# Fitting a nanobody to an archaeal DUF1802 protein

The surface covered by the nanobody ran along a helix near the N terminus of the target, an archaeal DUF1802 family protein, and extended onto a neighbouring strand and loop. It presented a mixture of hydrophobic, polar and charged side chains.

Target sequence: MKNEALLPIWIEAANAVKKIAVNAVIIRDEPGDLRLKNQRGRPFCQVRIQRSHVGVYFLPIYYHPHLLLPEIKPALHGKTTLRFNQKNKSLVEFIAPQVNKILTVMDLY

Starting nanobody: QWQLVESGGGLVQAGGSLRLSCTASGFTFEILAMGWYRQTAGNEREWVAWISSGGSTDYADSVKGRFTISRDNAKNTVYLQMNSLKPEDTAVYYCAAAVYSRGTRLYGQYWGQGTPVTVSS

Predicted starting complex, target first:
């Protein structure tokens, strides 16, 4: 798969994060690469196109794993990364509520 | 106001060919990529092919080797050459564009009206 096929998935994910996490500090914002930190300078979220998936990384989930929504859990890879591809792209709709949940601990890790 | 206008759809026998065109016009947004999706009744739109502004291409497995996407940047037009058509390629084909709006600092994805393709046996 080429990275360009993932751009629609990335767009939906990146826009959802930007619209909700308005107080996060944007470190990078390019097609296929969005990176945010919290107000304390720690990583908050990354939305990145990889070779075969869109990765959505949430460092707050590492410290507060109970905040992971059951609906988005099938996309989980490892402890803090959600992976989206053409097969599970319907799960991208849960990114906005997931970001809302982790906003409650944005600077608590 | 920007728009995406598809053309080239129609009725064709299995094994035949069609060439779809899509022209983007009237936009002030940066176009990052353009491509094609297709949809049959009662199903979600299925991605078919994508081409970036830099010319990189990618295809769904179901169409690799049969379909070719190309771009004419001077005309803001993309083409989908569909060869060796099968009845399962019957669908409404939608042009899509991924864009960036500097005003809102958000990305967008937009579709055209669709052009129907029917492949008969």
């Amino acid at each position: 798969m080429k990275n360009e096929a993932l751009l629609p998935i990335w767009i939906e994910a990146a826009n959802a994060v930007k619209k909700i996490a308005v107080n996060a500090v944007i470190i990078r914002d390019e097609p296929g690469d969005l990176r945010l930190k919290n107000q304390r300078g720690r990583p908050f979220c990354q939305v990145r196109i990889q070779r075969s998936h869109v990765g959505v990384y949430f460092l707050p989930i590492y410290y507060h794993p109970h905040l992971l929504l059951p609906e988005i859990k099938p996309a989980l890879h490892g402890k803090t990364t959600l992976r989206f591809n053409q097969k599970n792209k319907s799960l991208v709709e849960f990114i906005a509520p997931q970001v809302n949940k982790i906003l409650t601990v944005m600077d608590l890790y | 106001q920007w728009q995406l206008v598809e053309s080239g759809g129609g009725l064709v026998q299995a094994g035949g060919s069609l060439r779809l065109s899509c022209t983007a016009s009237g936009f002030t947004f940066e176009i990052l990529a353009m491509g094609w999706y297709r949809q049959t009744a009662g199903n979600e739109r299925e991605w078919v092919a994508w081409i970036s502004s830099g010319g990189s291409t990618d295809y769904a497995d179901s169409v690799k080797g049969r379909f070719t996407i190309s771009r004419d940047n001077a005309k803001n037009t993309v083409y989908l050459q569909m060869n060796s058509l099968k009845p399962e390629d019957t669908a409404v084909y939608y042009c899509a564009a991924a864009v960036y709006s500097r005003g809102t600092r958000l990305y967008g994805q937009y579709w055209g009206q669709g052009t129907p393709v029917t492949v008969s046996s």

Every complex was modelled, and the binding outcomes were predicted from those models, not measured. Numbering is sequential along each chain and follows no antibody scheme.

At the start, the binder's W47 and W50 lay against the beginning of the helix, CDR3 followed it as far as target K19, and L32 in CDR1 touched target P31. Each design was made from the best one so far, the template, and compared with it.

## S to T at position 56 and R to Y at position 105

These replacements together were predicted to be harmful. In the template, S56 in CDR2 grazed target E4, and R105 in CDR3 formed a backbone hydrogen bond to target K18. The new design could not be placed reliably on the target, so the cause remained unclear, and the starting sequence stayed the template.

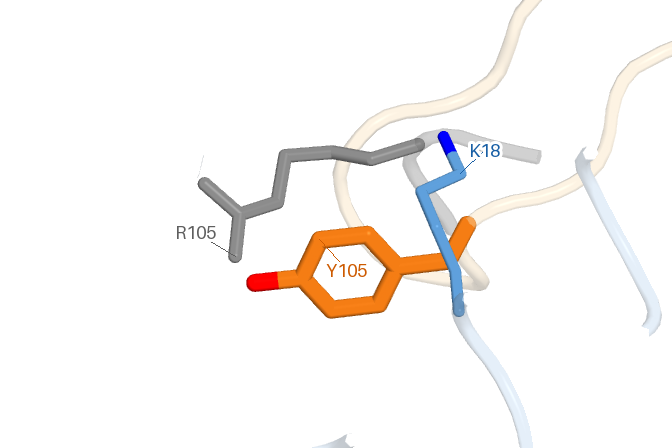
R to Y at position 105 beside target K18, with the old side chain gray, the new one orange and the target blue. In every panel, a dashed line is a polar contact in that particular model; only those that persist from model to model count as bonds in the text.

## A to I at position 98 and G to V at position 103

Predicted affinity was higher with this CDR3 pair, which was carried forward. A98 had scarcely reached target L7 and I11, whereas isoleucine rested against I11. Position 103 made no lasting target contact as either glycine or valine. Better hydrophobic packing at 98 was a plausible explanation, although valine could also have contributed by restricting the loop.

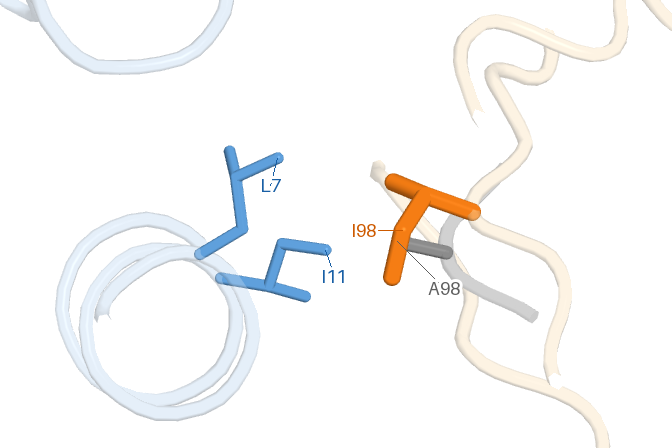
A to I at position 98, with target L7 and I11.

## I to D at position 98

Aspartate here was predicted to be very harmful, and the template kept its isoleucine. That side chain had packed against target I11, but the new design had no dependable binding position. A carboxylate probably suited this hydrophobic spot poorly, since it would have to shed water without gaining a polar partner.

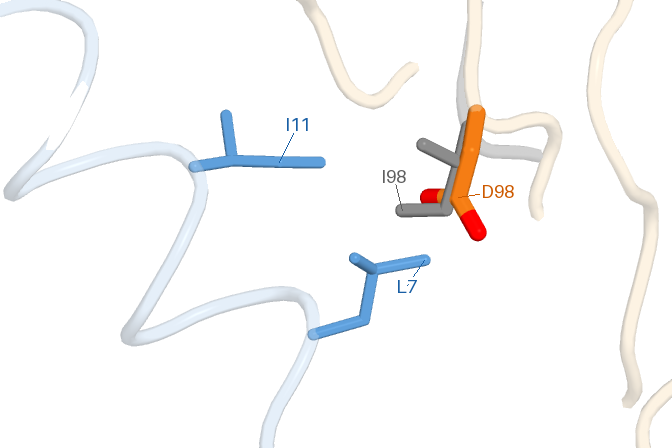
I to D at position 98, with target L7 and I11.

## L to I at position 106

This replacement lowered predicted affinity and was dropped. L106 in CDR3 lay across target N15, K18 and K19, while isoleucine retained only N15. The two side chains are isomers, but isoleucine branches closer to the backbone, and that shape apparently fitted less well against the aliphatic stems of the lysines.

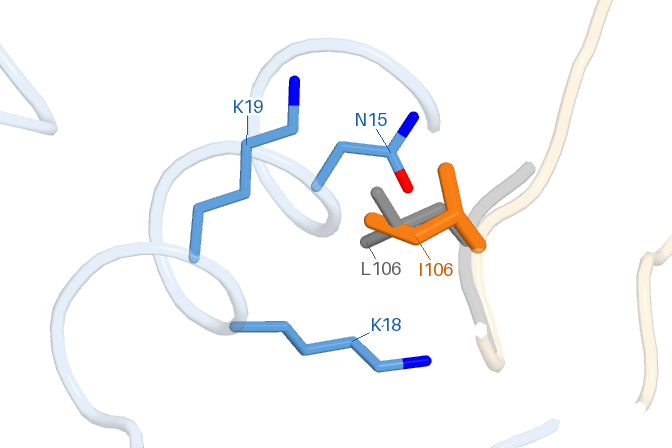
L to I at position 106, with target N15, K18 and K19.

## S to Y at position 52 and L to D at position 106

Predicted affinity was far lower for this design, leaving the template unchanged. S52 in CDR2 had brushed target E4, and L106 had covered target N15, K18 and K19. No convincing complex emerged afterwards. Crowding by tyrosine and the loss of leucine's nonpolar surface were both possible causes, which this design could not separate.

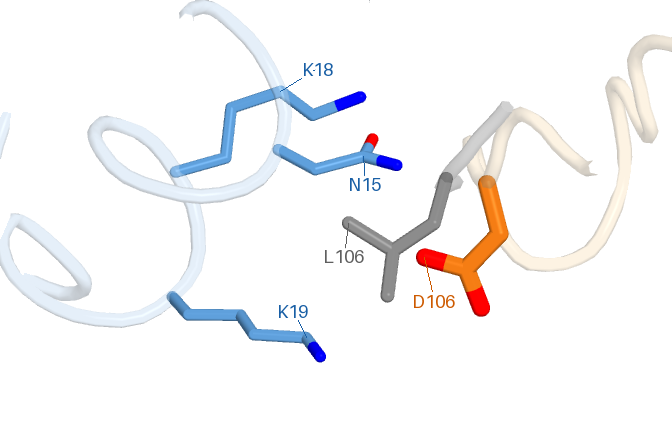
L to D at position 106, with target N15, K18 and K19.

## Y to A at position 107 and G to S at position 108

The pair was predicted to be strongly harmful and was discarded. Y107 in CDR3 had packed against target W10, I11 and P31, hydrogen bonding to D29 and, through its own backbone, to N15. Binder G108 had only skimmed target I11.

The altered nanobody found no reliable placement. Removing a ring that bridged the target's helix and strand seemed a likely cause, though serine might also have disturbed the loop.

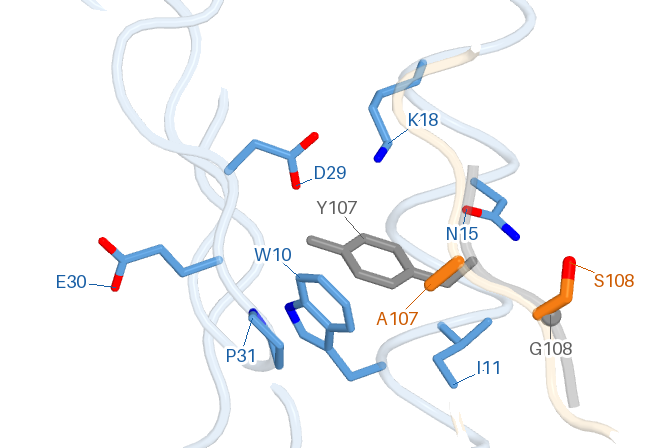
Y to A at position 107 and G to S at position 108, with target W10, I11, N15, D29 and P31 among the residues shown.

## D to K at position 58

This charge reversal in CDR2 was predicted to be helpful and entered the template. D58 had made only glancing contact with target N3 and E4, whereas lysine packed against E4 and formed a salt bridge with it. Exchanging a like charge for an opposite one probably explained the gain. Elsewhere, binder W47 picked up contact with target E4, and binder L32 lost its packing against target P31.

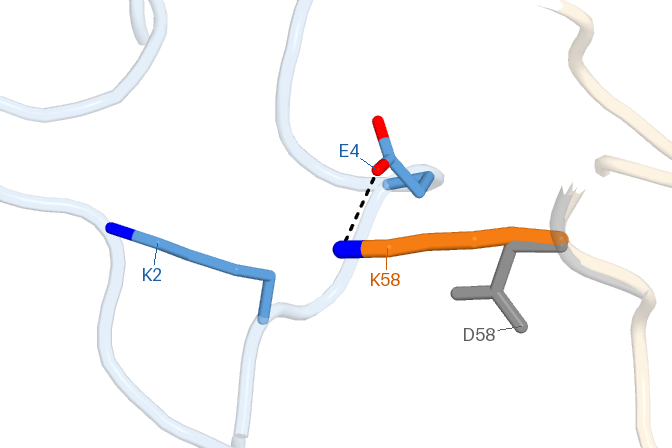
D to K at position 58 near target K2 and E4, with the old binder laid onto the new pose.

## Q to L at position 109

Leucine gave higher predicted affinity and was retained. Both the old and new CDR3 side chains sat against target P8 and I11, so the partners were unchanged. Both partners are nonpolar, and leucine presumably matched them better than glutamine, whose amide is costly to remove from water.

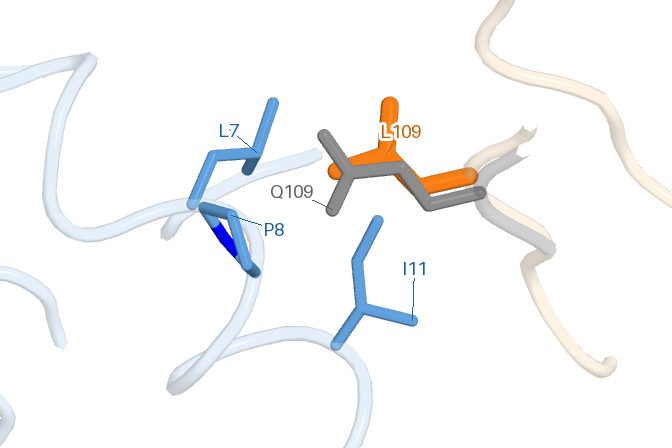
Q to L at position 109, with target L7, P8 and I11.

## Y to D at position 107

Predicted affinity fell sharply, so tyrosine stayed. In this template Y107 contacted target W10, I11, D29, E30 and P31, with hydrogen bonds to both the side chain and backbone of D29. Aspartate kept the I11 contact and the backbone hydrogen bond to target N15, and gained a salt bridge to target K18. That apparently could not offset losing the ring and placing a negative charge near D29.

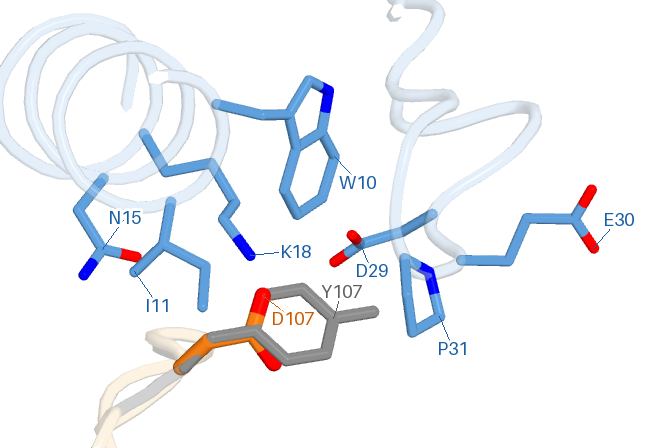
Y to D at position 107, amid target W10, I11, N15, K18, D29, E30 and P31.

## K to F at position 58 and Y to N at position 107

Together these were predicted to be very harmful, and neither was kept. F58 gave up the salt bridge to target E4 and merely grazed target M1. N107 preserved only the backbone hydrogen bond to target N15, and binder E44 lost contact with target Q86. With separate parts of the interface stripped at once, the cost could not be apportioned.

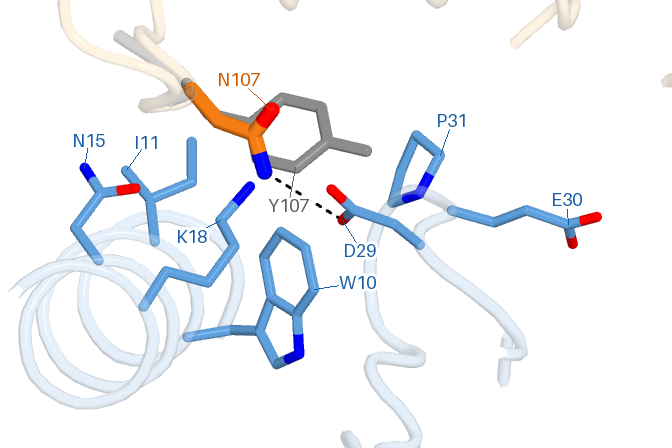
Y to N at position 107, amid target W10, I11, N15, K18, D29, E30 and P31.

## Y to N at position 107

On its own, asparagine also gave far lower predicted affinity and was rejected. It touched target I11 and held the backbone bond to target N15, but lost tyrosine's contacts with W10, D29, E30 and P31. Binder I98 regained packing against I11. Because asparagine is neutral, the result suggested that losing the large aromatic side chain was costly even without charge repulsion.

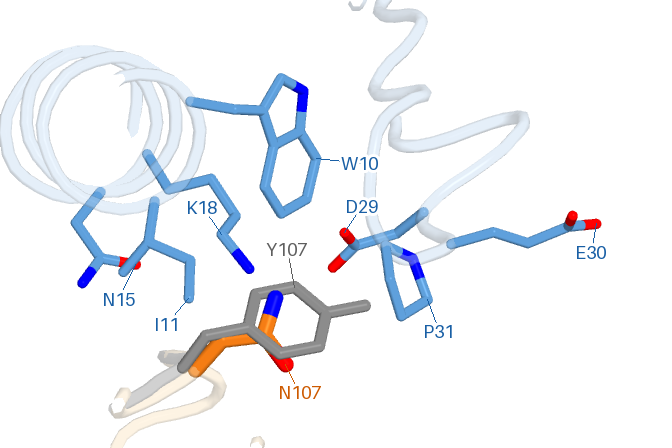
Y to N at position 107, with target W10, I11, N15, K18, D29, E30 and P31.

## Y to W at position 100 and L to Y at position 106

These larger side chains were predicted to be severely harmful, and the template stood. W100, like Y100, made only marginal contact with target K18 and D29, while Y106 met the same target residues as leucine, N15, K18 and K19. The contacts did not explain the loss or show which replacement caused it.

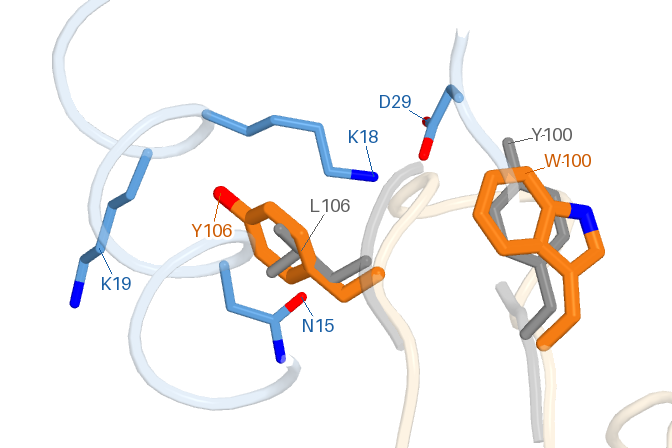
L to Y at position 106 and Y to W at position 100, with target N15, K18, K19 and D29.

## L to D at position 106

Predicted affinity was lower with this single replacement, so leucine remained. Aspartate kept contact with target N15 but lost K18 and K19, forming a salt bridge with neither. Despite their charge, these lysines seemed to serve as a packing surface, which a short carboxylate covered poorly.

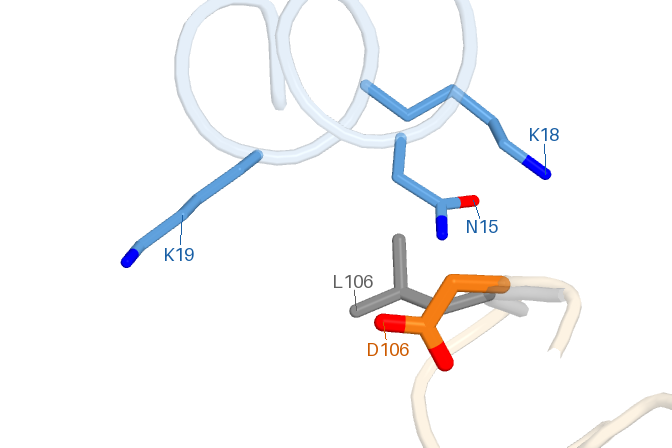
L to D at position 106, beside target N15, K18 and K19.

## V to T at position 99

Threonine was predicted to be helpful, and this design became the template. Neither residue at this CDR3 position made steady contact with the target, so the interface offered no direct explanation. Exchanging a methyl for a hydroxyl might have influenced the loop's conformation or solvation.

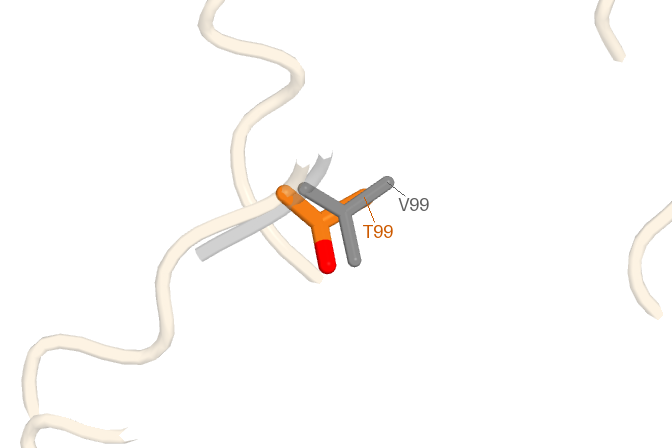
V to T at position 99, with no target residue close enough to be drawn.

## Y to E at position 107

Glutamate brought much lower predicted affinity and was not adopted. Y107 had spanned target W10, I11 and D29 through P31, now also hydrogen bonding to the backbone of E30. The new complex was too uncertain to read contacts from. As with aspartate, loss of the ring and an added charge beside acidic target residues were plausible causes.

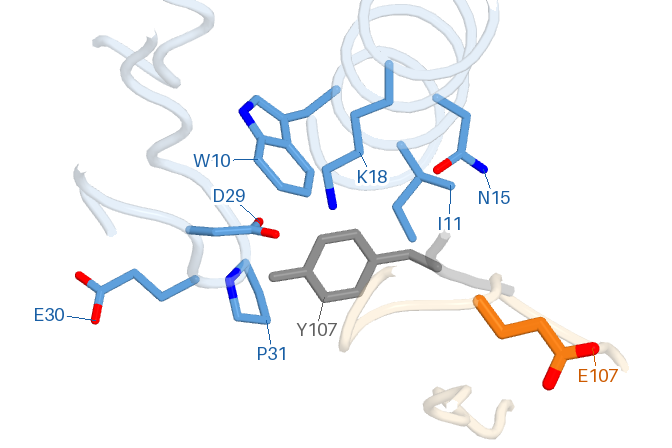
Y to E at position 107, laid onto the earlier design's pose, with target W10, I11, N15, K18, D29, E30 and P31.

## R to Y at position 105 and L to D at position 106

This combination was predicted to be harmful and was set aside. Y105 kept the backbone hydrogen bond to target K18, which needs no particular side chain, but lost arginine's packing against target I26. D106 again touched only target N15. Since that aspartate had been unfavorable alone, the effect of tyrosine remained uncertain.

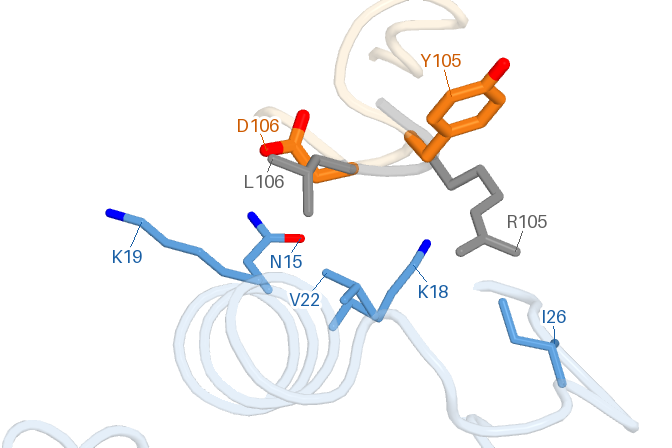
L to D at position 106 and R to Y at position 105, with target N15, K18, K19, V22 and I26.

## The final design

The best design carried K58, I98, T99, V103 and L109. Its predicted affinity was far higher than that of the starting nanobody, and its interface was modelled with confidence.

Final sequence: QWQLVESGGGLVQAGGSLRLSCTASGFTFEILAMGWYRQTAGNEREWVAWISSGGSTKYADSVKGRFTISRDNAKNTVYLQMNSLKPEDTAVYYCAAITYSRVTRLYGLYWGQGTPVTVSS

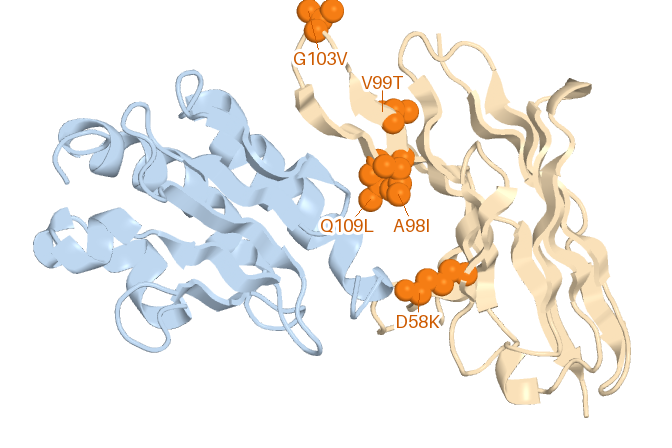
The final complex, with the target pale blue, the binder pale orange and side chains that differ from the start as orange spheres.

## What this target wanted from a binder

The predictions most clearly favored tyrosine at binder position 107, with its ring between target W10, I11 and P31 and hydrogen bonds to D29 and E30. They also favored leucine at 106 across target N15, K18 and K19, a positive side chain at 58 facing target E4, and nonpolar residues at 98 and 109 over target L7, P8 and I11. Binder Y37, E44, W47, W50, R105 and W111 completed the modelled interface, though none was varied alone. Threonine was preferred at 99 without steady target contact.

The replacements to avoid, by these predictions, were smaller polar or acidic residues at 107, aspartate at 98 or 106, and even isoleucine at 106. An opposite charge was favored at target E4, but beside target K18 and K19 it was no substitute for well-fitted packing.